Biochemist: The target is a BD-FAE-like domain-containing protein from Verrucomicrobiota.

Target sequence: MRPTLTALFALLLAVISSRAADAGFTVEKDVAFLAPDRSERLDVYLPATGGTELRPGFVWIHGGGWTGGTKNEARATNVCGTLARAGYVAVSVDYRLGDGAWPTLLFDCKNAVRFLRAQAARYRIDPARIAVGGGSAGGHLALMVALTAGQPGLEPEGAATPYPGVSSAVRCGVNLYGITNILTRRQVAADGTPGEIRPPEGANLRVYSARDAADPIFRLASPVNHLSPASVPLLTLHGRRDATVDYLQAEELDRVARERGARHELVLLERAGHTFDLETWQRKPLERDLRPVLLEFLARHLR

Starting minibinder: MKDDYDVDEEEVQDALWDRGFTRFIVKMGEDTFTVYLIVDSTNEAHSATFPLNDLSGFLDAIDALAA

Modelled complex:
Amino acid sequence: MRPTLTALFALLLAVISSRAADAGFTVEKDVAFLAPDRSERLDVYLPATGGTELRPGFVWIHGGGWTGGTKNEARATNVCGTLARAGYVAVSVDYRLGDGAWPTLLFDCKNAVRFLRAQAARYRIDPARIAVGGGSAGGHLALMVALTAGQPGLEPEGAATPYPGVSSAVRCGVNLYGITNILTRRQVAADGTPGEIRPPEGANLRVYSARDAADPIFRLASPVNHLSPASVPLLTLHGRRDATVDYLQAEELDRVARERGARHELVLLERAGHTFDLETWQRKPLERDLRPVLLEFLARHLR
Amino acid sequence: MKDDYDVDEEEVQDALWDRGFTRFIVKMGEDTFTVYLIVDSTNEAHSATFPLNDLSGFLDAIDALAA
């Protein structure tokens, strides 16, 4: 006797539900959030507990040098799972990658914020309490989303958004080991020691459709240049031994934030390298548990 | 110290992307990792295996290929 299509679908849902009860959340995979001709998707991490209360929203943006990576990365599961267990509706987002991806990849991330706001009734989200975060290149994009809401030329408009009139604004941003100034990135030794400034070249030129490192696009695409007294609060977590993104990026953001009256909190981890979880796992230790750091920051700024 | 921790898959991948590699597979083992990559400019295939705690050896190798 062959199972019906309905029985096969019911079995798949039951397996997914069983794993969610163990994890403290469920995941709705591969949700469309862009125009129909786009293939990029997001995953929705939902608290396992029921109820009728509205929940804060969070957008997680993966790394990968703007040329690779996916919403399925280990950091997405670690961060989005932590937030869902704490009562957030978290999404992990795919976005346009590779040559010519700017500004579409930023628009995709802003459309994820608009999606959460537009779908607030569906997911029981408080549309006034949304934050954004990301790691590495995703940290860069998270800062751009947080700092440039409503800025002409940096918002998706017309055909670039299925959510006309819906705000992309967030209440705060979280930057994990991200690029904050493309023009001041440095070569980095394996122990995290910063070397000479390395101007954008190769794939970085092609992502931005730039002719060379002098292209004004790199100033526009550098979060540090968008800090102001009106900026939403930001949290940066960065390892001093980061051998991919030099820790001076985090210190520059913090210094410029202070100079311009923007709110920024920096946690510099003395022994951490690149791509850490919020807690110690496997053989990549942290000197402290970062879950309370993140959750307390979000609680302060999302009420 | 870096010799006192093991890299994870995303750290290896991010280092490769940061150096302009776009065609690679990273296989994480219990004590080692193996990178299979194709250099876009030459279309040549390369592979190498590193201890999980040898970030320096890995970075030296891929920096030589990126030159």
């Amino acid at each position: 006797m062959r199972p019906t299509l309905t029985a096969l679908f019911a079995l798949l849902l039951a397996v997914i539900s069983s794993r969610a009860a163990d994890a403290g959340f469920t995941v709705e995979k591969d949700v469309a959030f862009l125009a129909p001709d786009r293939s990029e998707r997001l995953d929705v991490y939902l608290p396992a507990t029921g109820g009728t209360e509205l929940r804060p929203g969070f957008v997680w943006i993966h790394g990968g040098g703007w040329t690779g990576g996916t919403k399925n990365e280990a950091r997405a599961t670690n961060v989005c799972g932590t937030l869902a267990r704490a009562g957030y509706v978290a999404v992990s987002v795919d976005y346009r990658l590779g040559d010519g991806a700017w500004p579409t990849l930023l628009f995709d991330c802003k459309n994820a914020v608009r999606f959460l706001r537009a779908q607030a009734a569906r997911y029981r989200i408080d549309p006034a309490r949304i934050a954004v975060g990301g790691g590495s290149a995703g940290g860069h994009l998270a800062l751009m989303v947080a700092l440039t809401a409503g800025q002409p030329g940096l918002e998706p408009e017309g055909a670039a958004t299925p959510y006309p009139g819906v705000s992309s604004a967030v209440r705060c941003g979280v930057n994990l080991y991200g690029i904050t100034n493309i023009l001041t990135r440095r070569q980095v030794a394996a122990d995290g020691t910063p070397g000479e400034i390395r101007p954008p070249e190769g794939a970085n030129l092609r992502v931005y459709s730039a002719r060379d490192a002098a292209d004004p696009i790199f100033r526009l695409a550098s979060p540090v240049n968008h800090l102001s007294p009106a900026s939403v609060p930001l949290l940066t977590l960065h390892g001093r031994r980061d051998a991919t993104v030099d820790y001076l990026q985090a210190e520059e953001l913090d210094r410029v934030a202070r100079e311009r009256g923007a709110r920024h909190e920096l946690v510099l981890l003395e022994r951490a390298g690149h791509t850490f979880d919020l807690e110690t796992w496997q053989r990549k230790p942290l000197e402290r548990d970062l879950r309370p750091v993140l959750l307390e920051f979000l609680a302060r700024h999302l009420r | 110290m870096k010799d006192d921790y093991d890299v994870d898959e995303e750290e290896v991948q991010d280092a490769l992307w940061d150096r302009g590699f776009t065609r690679f597979i990273v296989k994480m083992g219990e004590d080692t990792f193996t990178v299979y990559l194709i250099v876009d400019s030459t279309n040549e295939a390369h592979s190498a295996t590193f201890p999980l705690n040898d970030l320096s050896g890995f970075l030296d190798a891929i920096d030589a290929l990126a030159a």

Every structure and outcome here is a prediction, with no binding measurements behind it.

What happens on changing the binder's aspartate 14 to tyrosine?

Structural biologist: This variant is expected to be a stronger binder and becomes the baseline. Asp14, in the first helix, hydrogen-bonds to the target's Ser136 and His274. Tyr14 instead lies against both, reaches target Gly63, Gly64 and Thr275, and hydrogen-bonds to Glu73 and the Gly63 backbone. The ring probably fills this glycine-lined site better. Elsewhere, binder Arg19 gains a hydrogen bond to the target's Ala243 backbone, while binder Asp8 and Glu10 lose contact with Thr275.

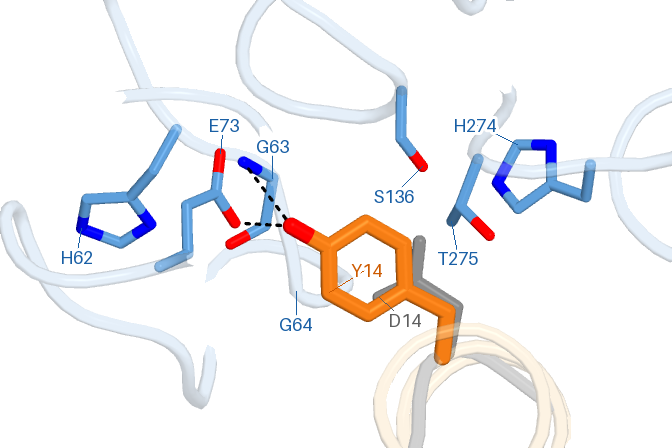
Aspartate 14 (gray) to tyrosine (orange), with target residues in blue, including Gly63, Glu73, Ser136 and His274. Only one of the repeated predictions is pictured each time, with dashes for its possible hydrogen bonds; the text goes by what most predictions agree on, which may be fewer bonds.

Biochemist: What about aspartate 31 to glutamate?

Structural biologist: A weaker binder is expected, so Asp31 stays. Neither side chain makes lasting contact with the target from this loop, leaving the result unexplained.

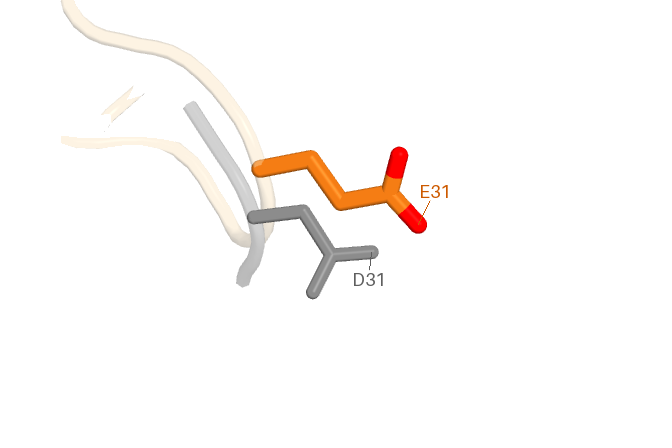
Aspartate 31 to glutamate, with no target residue near enough to draw.

Biochemist: Suppose we combine aspartate 8 to phenylalanine, glutamate 11 to proline and tyrosine 14 to phenylalanine?

Structural biologist: That is expected to be a far weaker binder, and the baseline stands. The variant cannot be placed reliably on the target. In the baseline, loop residue Asp8 forms salt bridges with target Arg75 and Lys284, and Glu11 rests against target His274. Lost charges, a proline in the helix and the missing Tyr14 hydroxyl could each contribute.

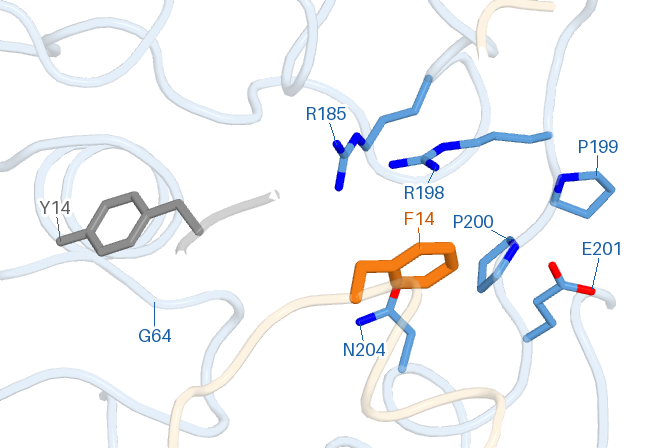
Tyrosine 14 to phenylalanine, overlaid on the baseline pose, with target Gly64, Arg185 and Arg198.

Biochemist: And aspartate 18 to lysine?

Structural biologist: Expect a much weaker binder, so Asp18 remains. From the first helix, it pairs with the target's Arg185 and Arg198 and touches Thr244. Lysine yields no dependable bound structure, plausibly because those arginines now repel it.

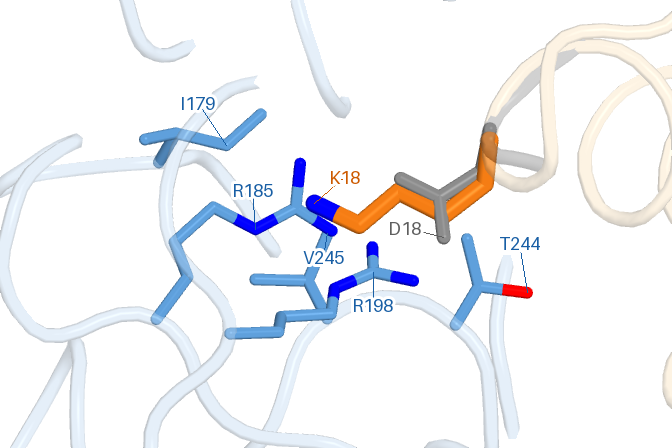
Aspartate 18 to lysine, overlaid on the baseline pose, with target Arg185, Arg198 and Thr244.

Biochemist: How does aspartate 8 to glycine fare?

Structural biologist: It is expected to be a weaker binder and is dropped. Glycine gives up the salt bridges to target Arg75 and Lys284 for a backbone hydrogen bond to Gln282. Binder Tyr5 and Glu11 also gain contacts with that glutamine, while Glu10 loses packing and Arg19 its hydrogen bond. Apparently the gains cannot offset the losses.

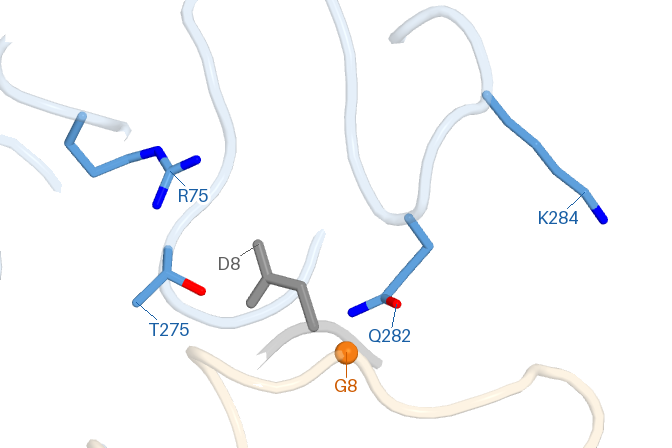
Aspartate 8 to glycine, with target Arg75, Thr275, Gln282 and Lys284.

Biochemist: What of tyrosine 5 to leucine, glutamate 10 to asparagine and tryptophan 17 to serine together?

Structural biologist: The expectation is a far weaker binder, so none is kept. In the baseline, Tyr5 touches target Pro285, Glu10 pairs with target Arg75, and Trp17 lies over target Gly64, Gly68 and Gly69. Glycines leave backbone exposed for a broad ring to cover, which serine cannot do. The variant's placement is uncertain, though, and no single mutation can be blamed.

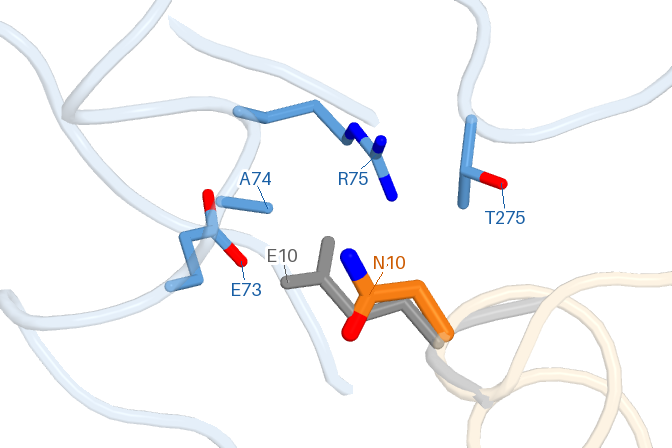
Glutamate 10 to asparagine, overlaid on the baseline pose, with target Glu73, Ala74, Arg75 and Thr275.

Biochemist: And glutamate 10 to lysine, glutamate 11 to tryptophan and tyrosine 14 to phenylalanine?

Structural biologist: This set is also expected to be a much weaker binder and is discarded. No reliable binding arrangement emerges. Lys10 would face the target's positive Arg75, Trp11 might crowd target His274, and Phe14 cannot make tyrosine's side-chain hydrogen bonds. Their effects cannot be separated.

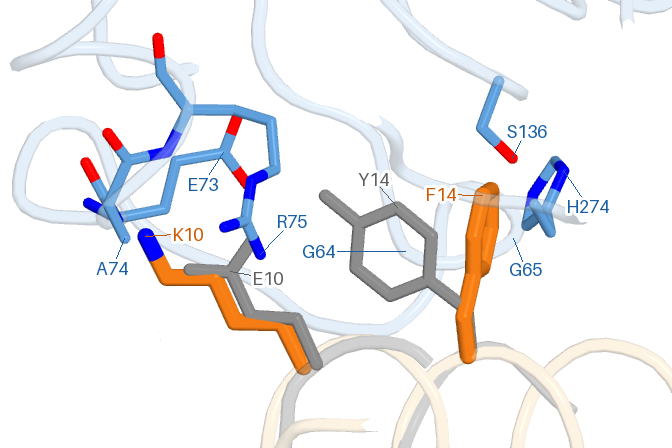
Tyrosine 14 to phenylalanine and glutamate 10 to lysine, overlaid on the baseline pose, with target Glu73, Arg75, Ser136 and His274.

Biochemist: What does leucine 55 to phenylalanine do?

Structural biologist: It is expected to give a weaker binder, so Leu55 stays. From the second helix, leucine grazes target Ala190 and Ala243, whereas phenylalanine holds no lasting contact. So small a difference hardly explains the result.

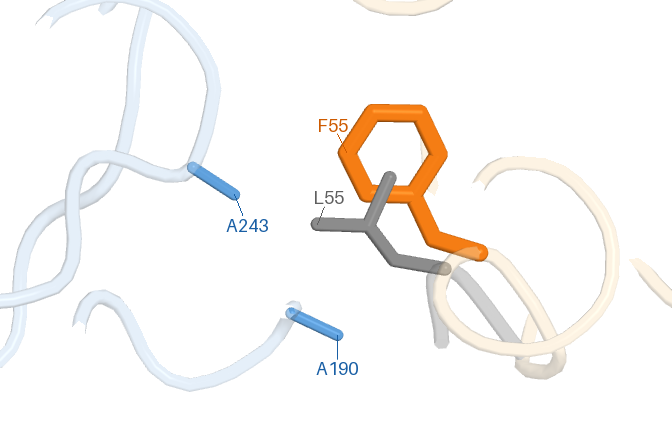
Leucine 55 to phenylalanine, with target Ala190 and Ala243.

Biochemist: How about lysine 2 to threonine, aspartate 3 to valine and isoleucine 25 to lysine?

Structural biologist: A stronger binder is expected, and all three enter the baseline. None of the original residues holds onto the target. Afterwards, Val3 in the opening loop just brushes target Ala190, while Thr2 and Lys25, in the first strand, still make no persistent contact. Binder Glu10 regains target Thr275, and Arg19 loses its hydrogen bond. These shifts offer no clear explanation.

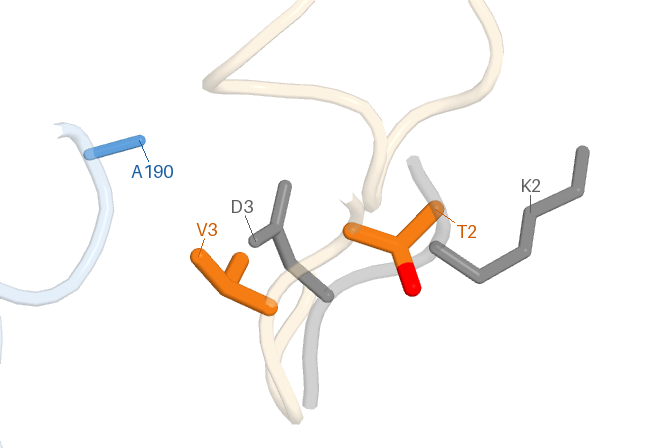
Aspartate 3 to valine and lysine 2 to threonine, with target Ala190.

Biochemist: What if aspartate 31 to glutamate comes with aspartate 63 to lysine?

Structural biologist: Together they are expected to make a stronger binder, and both carry forward. Glu31 now forms a salt bridge with target Arg283 that the shorter Asp31 lacks. Binder position 63, in the second helix, stays off the interface either way. Asp8 also gains contact with target Trp281, and Arg19 recovers its bond to target Ala243. The new bridge may help, but Glu31 alone is unfavorable on the earlier baseline, so any benefit seems to depend on context.

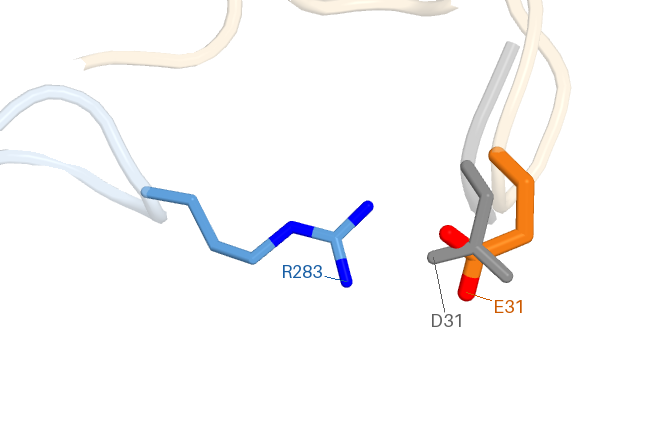
Aspartate 31 to glutamate, with target Arg283.

Biochemist: And arginine 19 to lysine with glutamate 31 to aspartate?

Structural biologist: That variant is expected to be a weaker binder, leaving the baseline in place. Lys19, in the first helix, loses the bond to target Ala243 and sits near the target's like-charged Arg198. Asp31 loses the bridge to target Arg283. Either change could be responsible.

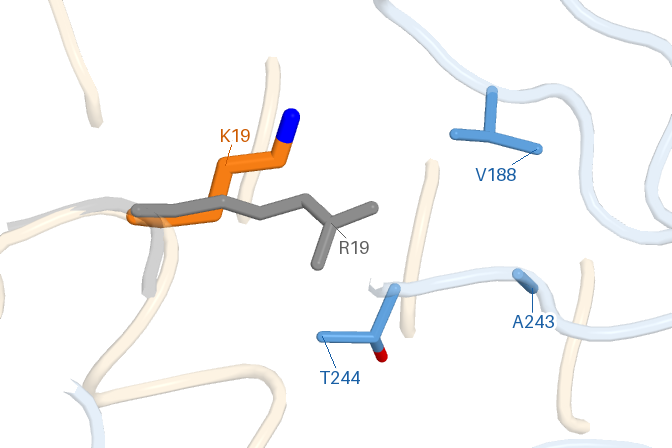
Arginine 19 to lysine, with target Val188, Ala243 and Thr244.

Biochemist: What comes of glutamate 30 to asparagine?

Structural biologist: Expected binding is about the same, and Glu30 is retained. Its backbone hydrogen bond to target Arg283 gives way to a glancing contact, suggesting that this loop residue's bond and charge matter little.

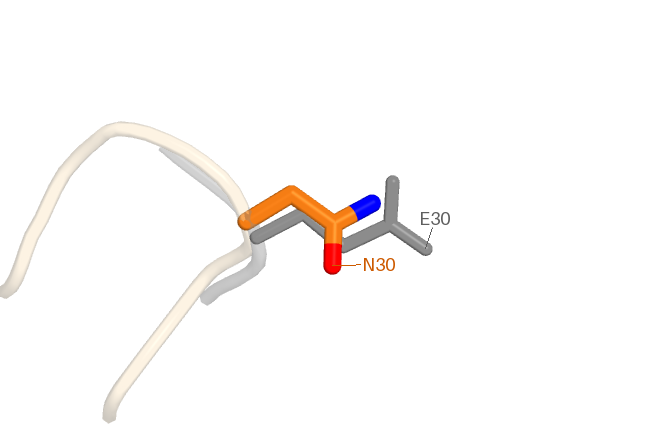
Glutamate 30 to asparagine, with no target residue near enough to draw.

Biochemist: How about glutamate 10 to tyrosine, glycine 20 to tyrosine and serine 56 to tryptophan?

Structural biologist: A far weaker binder is expected, so the baseline holds. The bound arrangement is unresolved. Tyrosine cannot reproduce Glu10's salt bridge to target Arg75 and may forfeit its hydrogen bonds to the Ala74 and Arg75 backbone. Binder Gly20 and Ser56 only skim target Ala203 and Ala190, respectively, and large rings might not fit there.

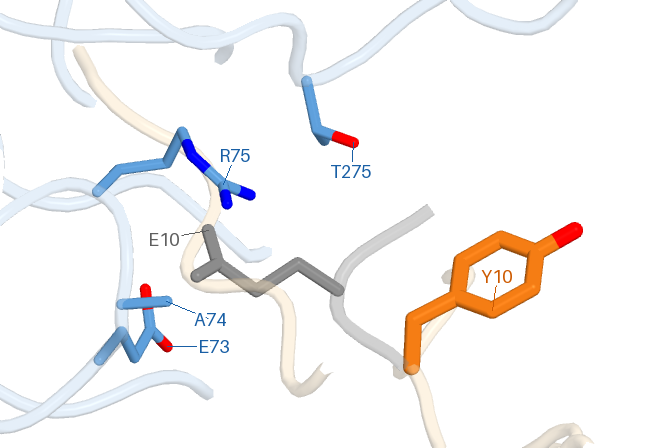
Glutamate 10 to tyrosine, overlaid on the baseline pose, with target Glu73, Ala74, Arg75 and Thr275.

Biochemist: And tyrosine 14 to leucine with aspartate 18 to threonine?

Structural biologist: This pair is expected to make a much weaker binder and is not adopted. There is no trustworthy model of its complex. Leucine lacks Tyr14's ring and hydroxyl, and threonine lacks the charge that pairs Asp18 with target Arg185 and Arg198. Both losses may count.

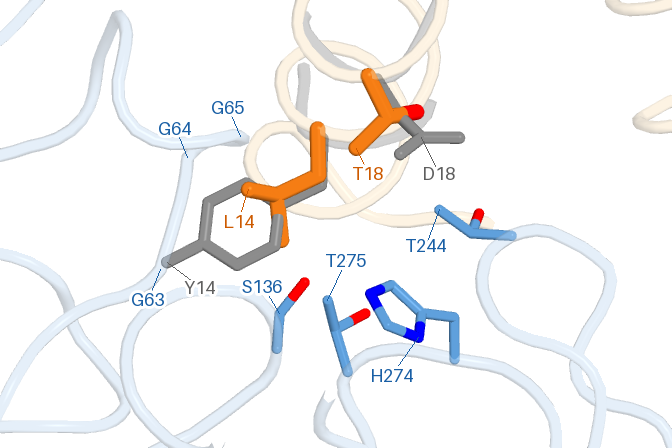
Tyrosine 14 to leucine and aspartate 18 to threonine, with target Gly63, Ser136, Thr244 and His274.

Biochemist: Which design comes out best?

Structural biologist: The one carrying Thr2, Val3, Tyr14, Lys25, Glu31 and Lys63, which is expected to be a far stronger binder than the start and has a confidently predicted interface.

Its sequence: MTVDYDVDEEEVQYALWDRGFTRFKVKMGEETFTVYLIVDSTNEAHSATFPLNDLSGFLDAIKALAA

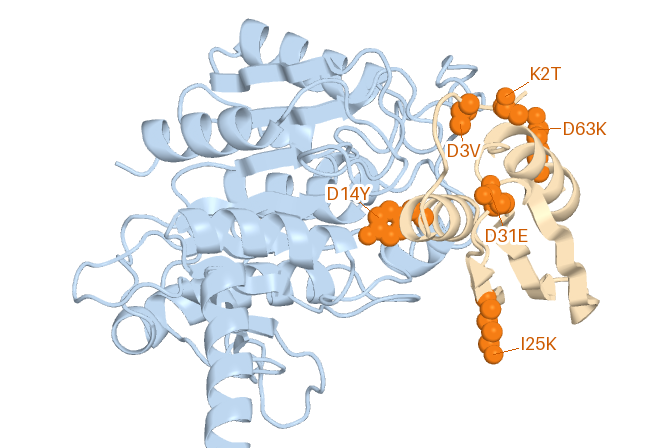
The final complex, with the target pale blue, the binder pale orange and side chains that differ from the start as orange spheres.

Biochemist: So what does this target want from a binder?

Structural biologist: The predictions favor an interface built on the first helix and the loop before it, with acids facing the target's basic residues. Binder Asp18 pairs with target Arg185 and Arg198, and binder Asp8 with target Arg75 and Lys284. Between them, Tyr14 offers a ring and hydroxyl to the site around target Gly63, Glu73 and His274. Single mutations support all three choices.

The case for the binder's acidic Glu10 and Glu11, aromatic Tyr5 and Trp17, and hydrogen-bonding Arg19 rests on contacts and combined mutations, while Glu31 appears to depend on context. The predictions disfavor a positive charge at position 18, stripping the acid from position 8, phenylalanine at position 55, and combinations that replace Glu10 or Tyr14.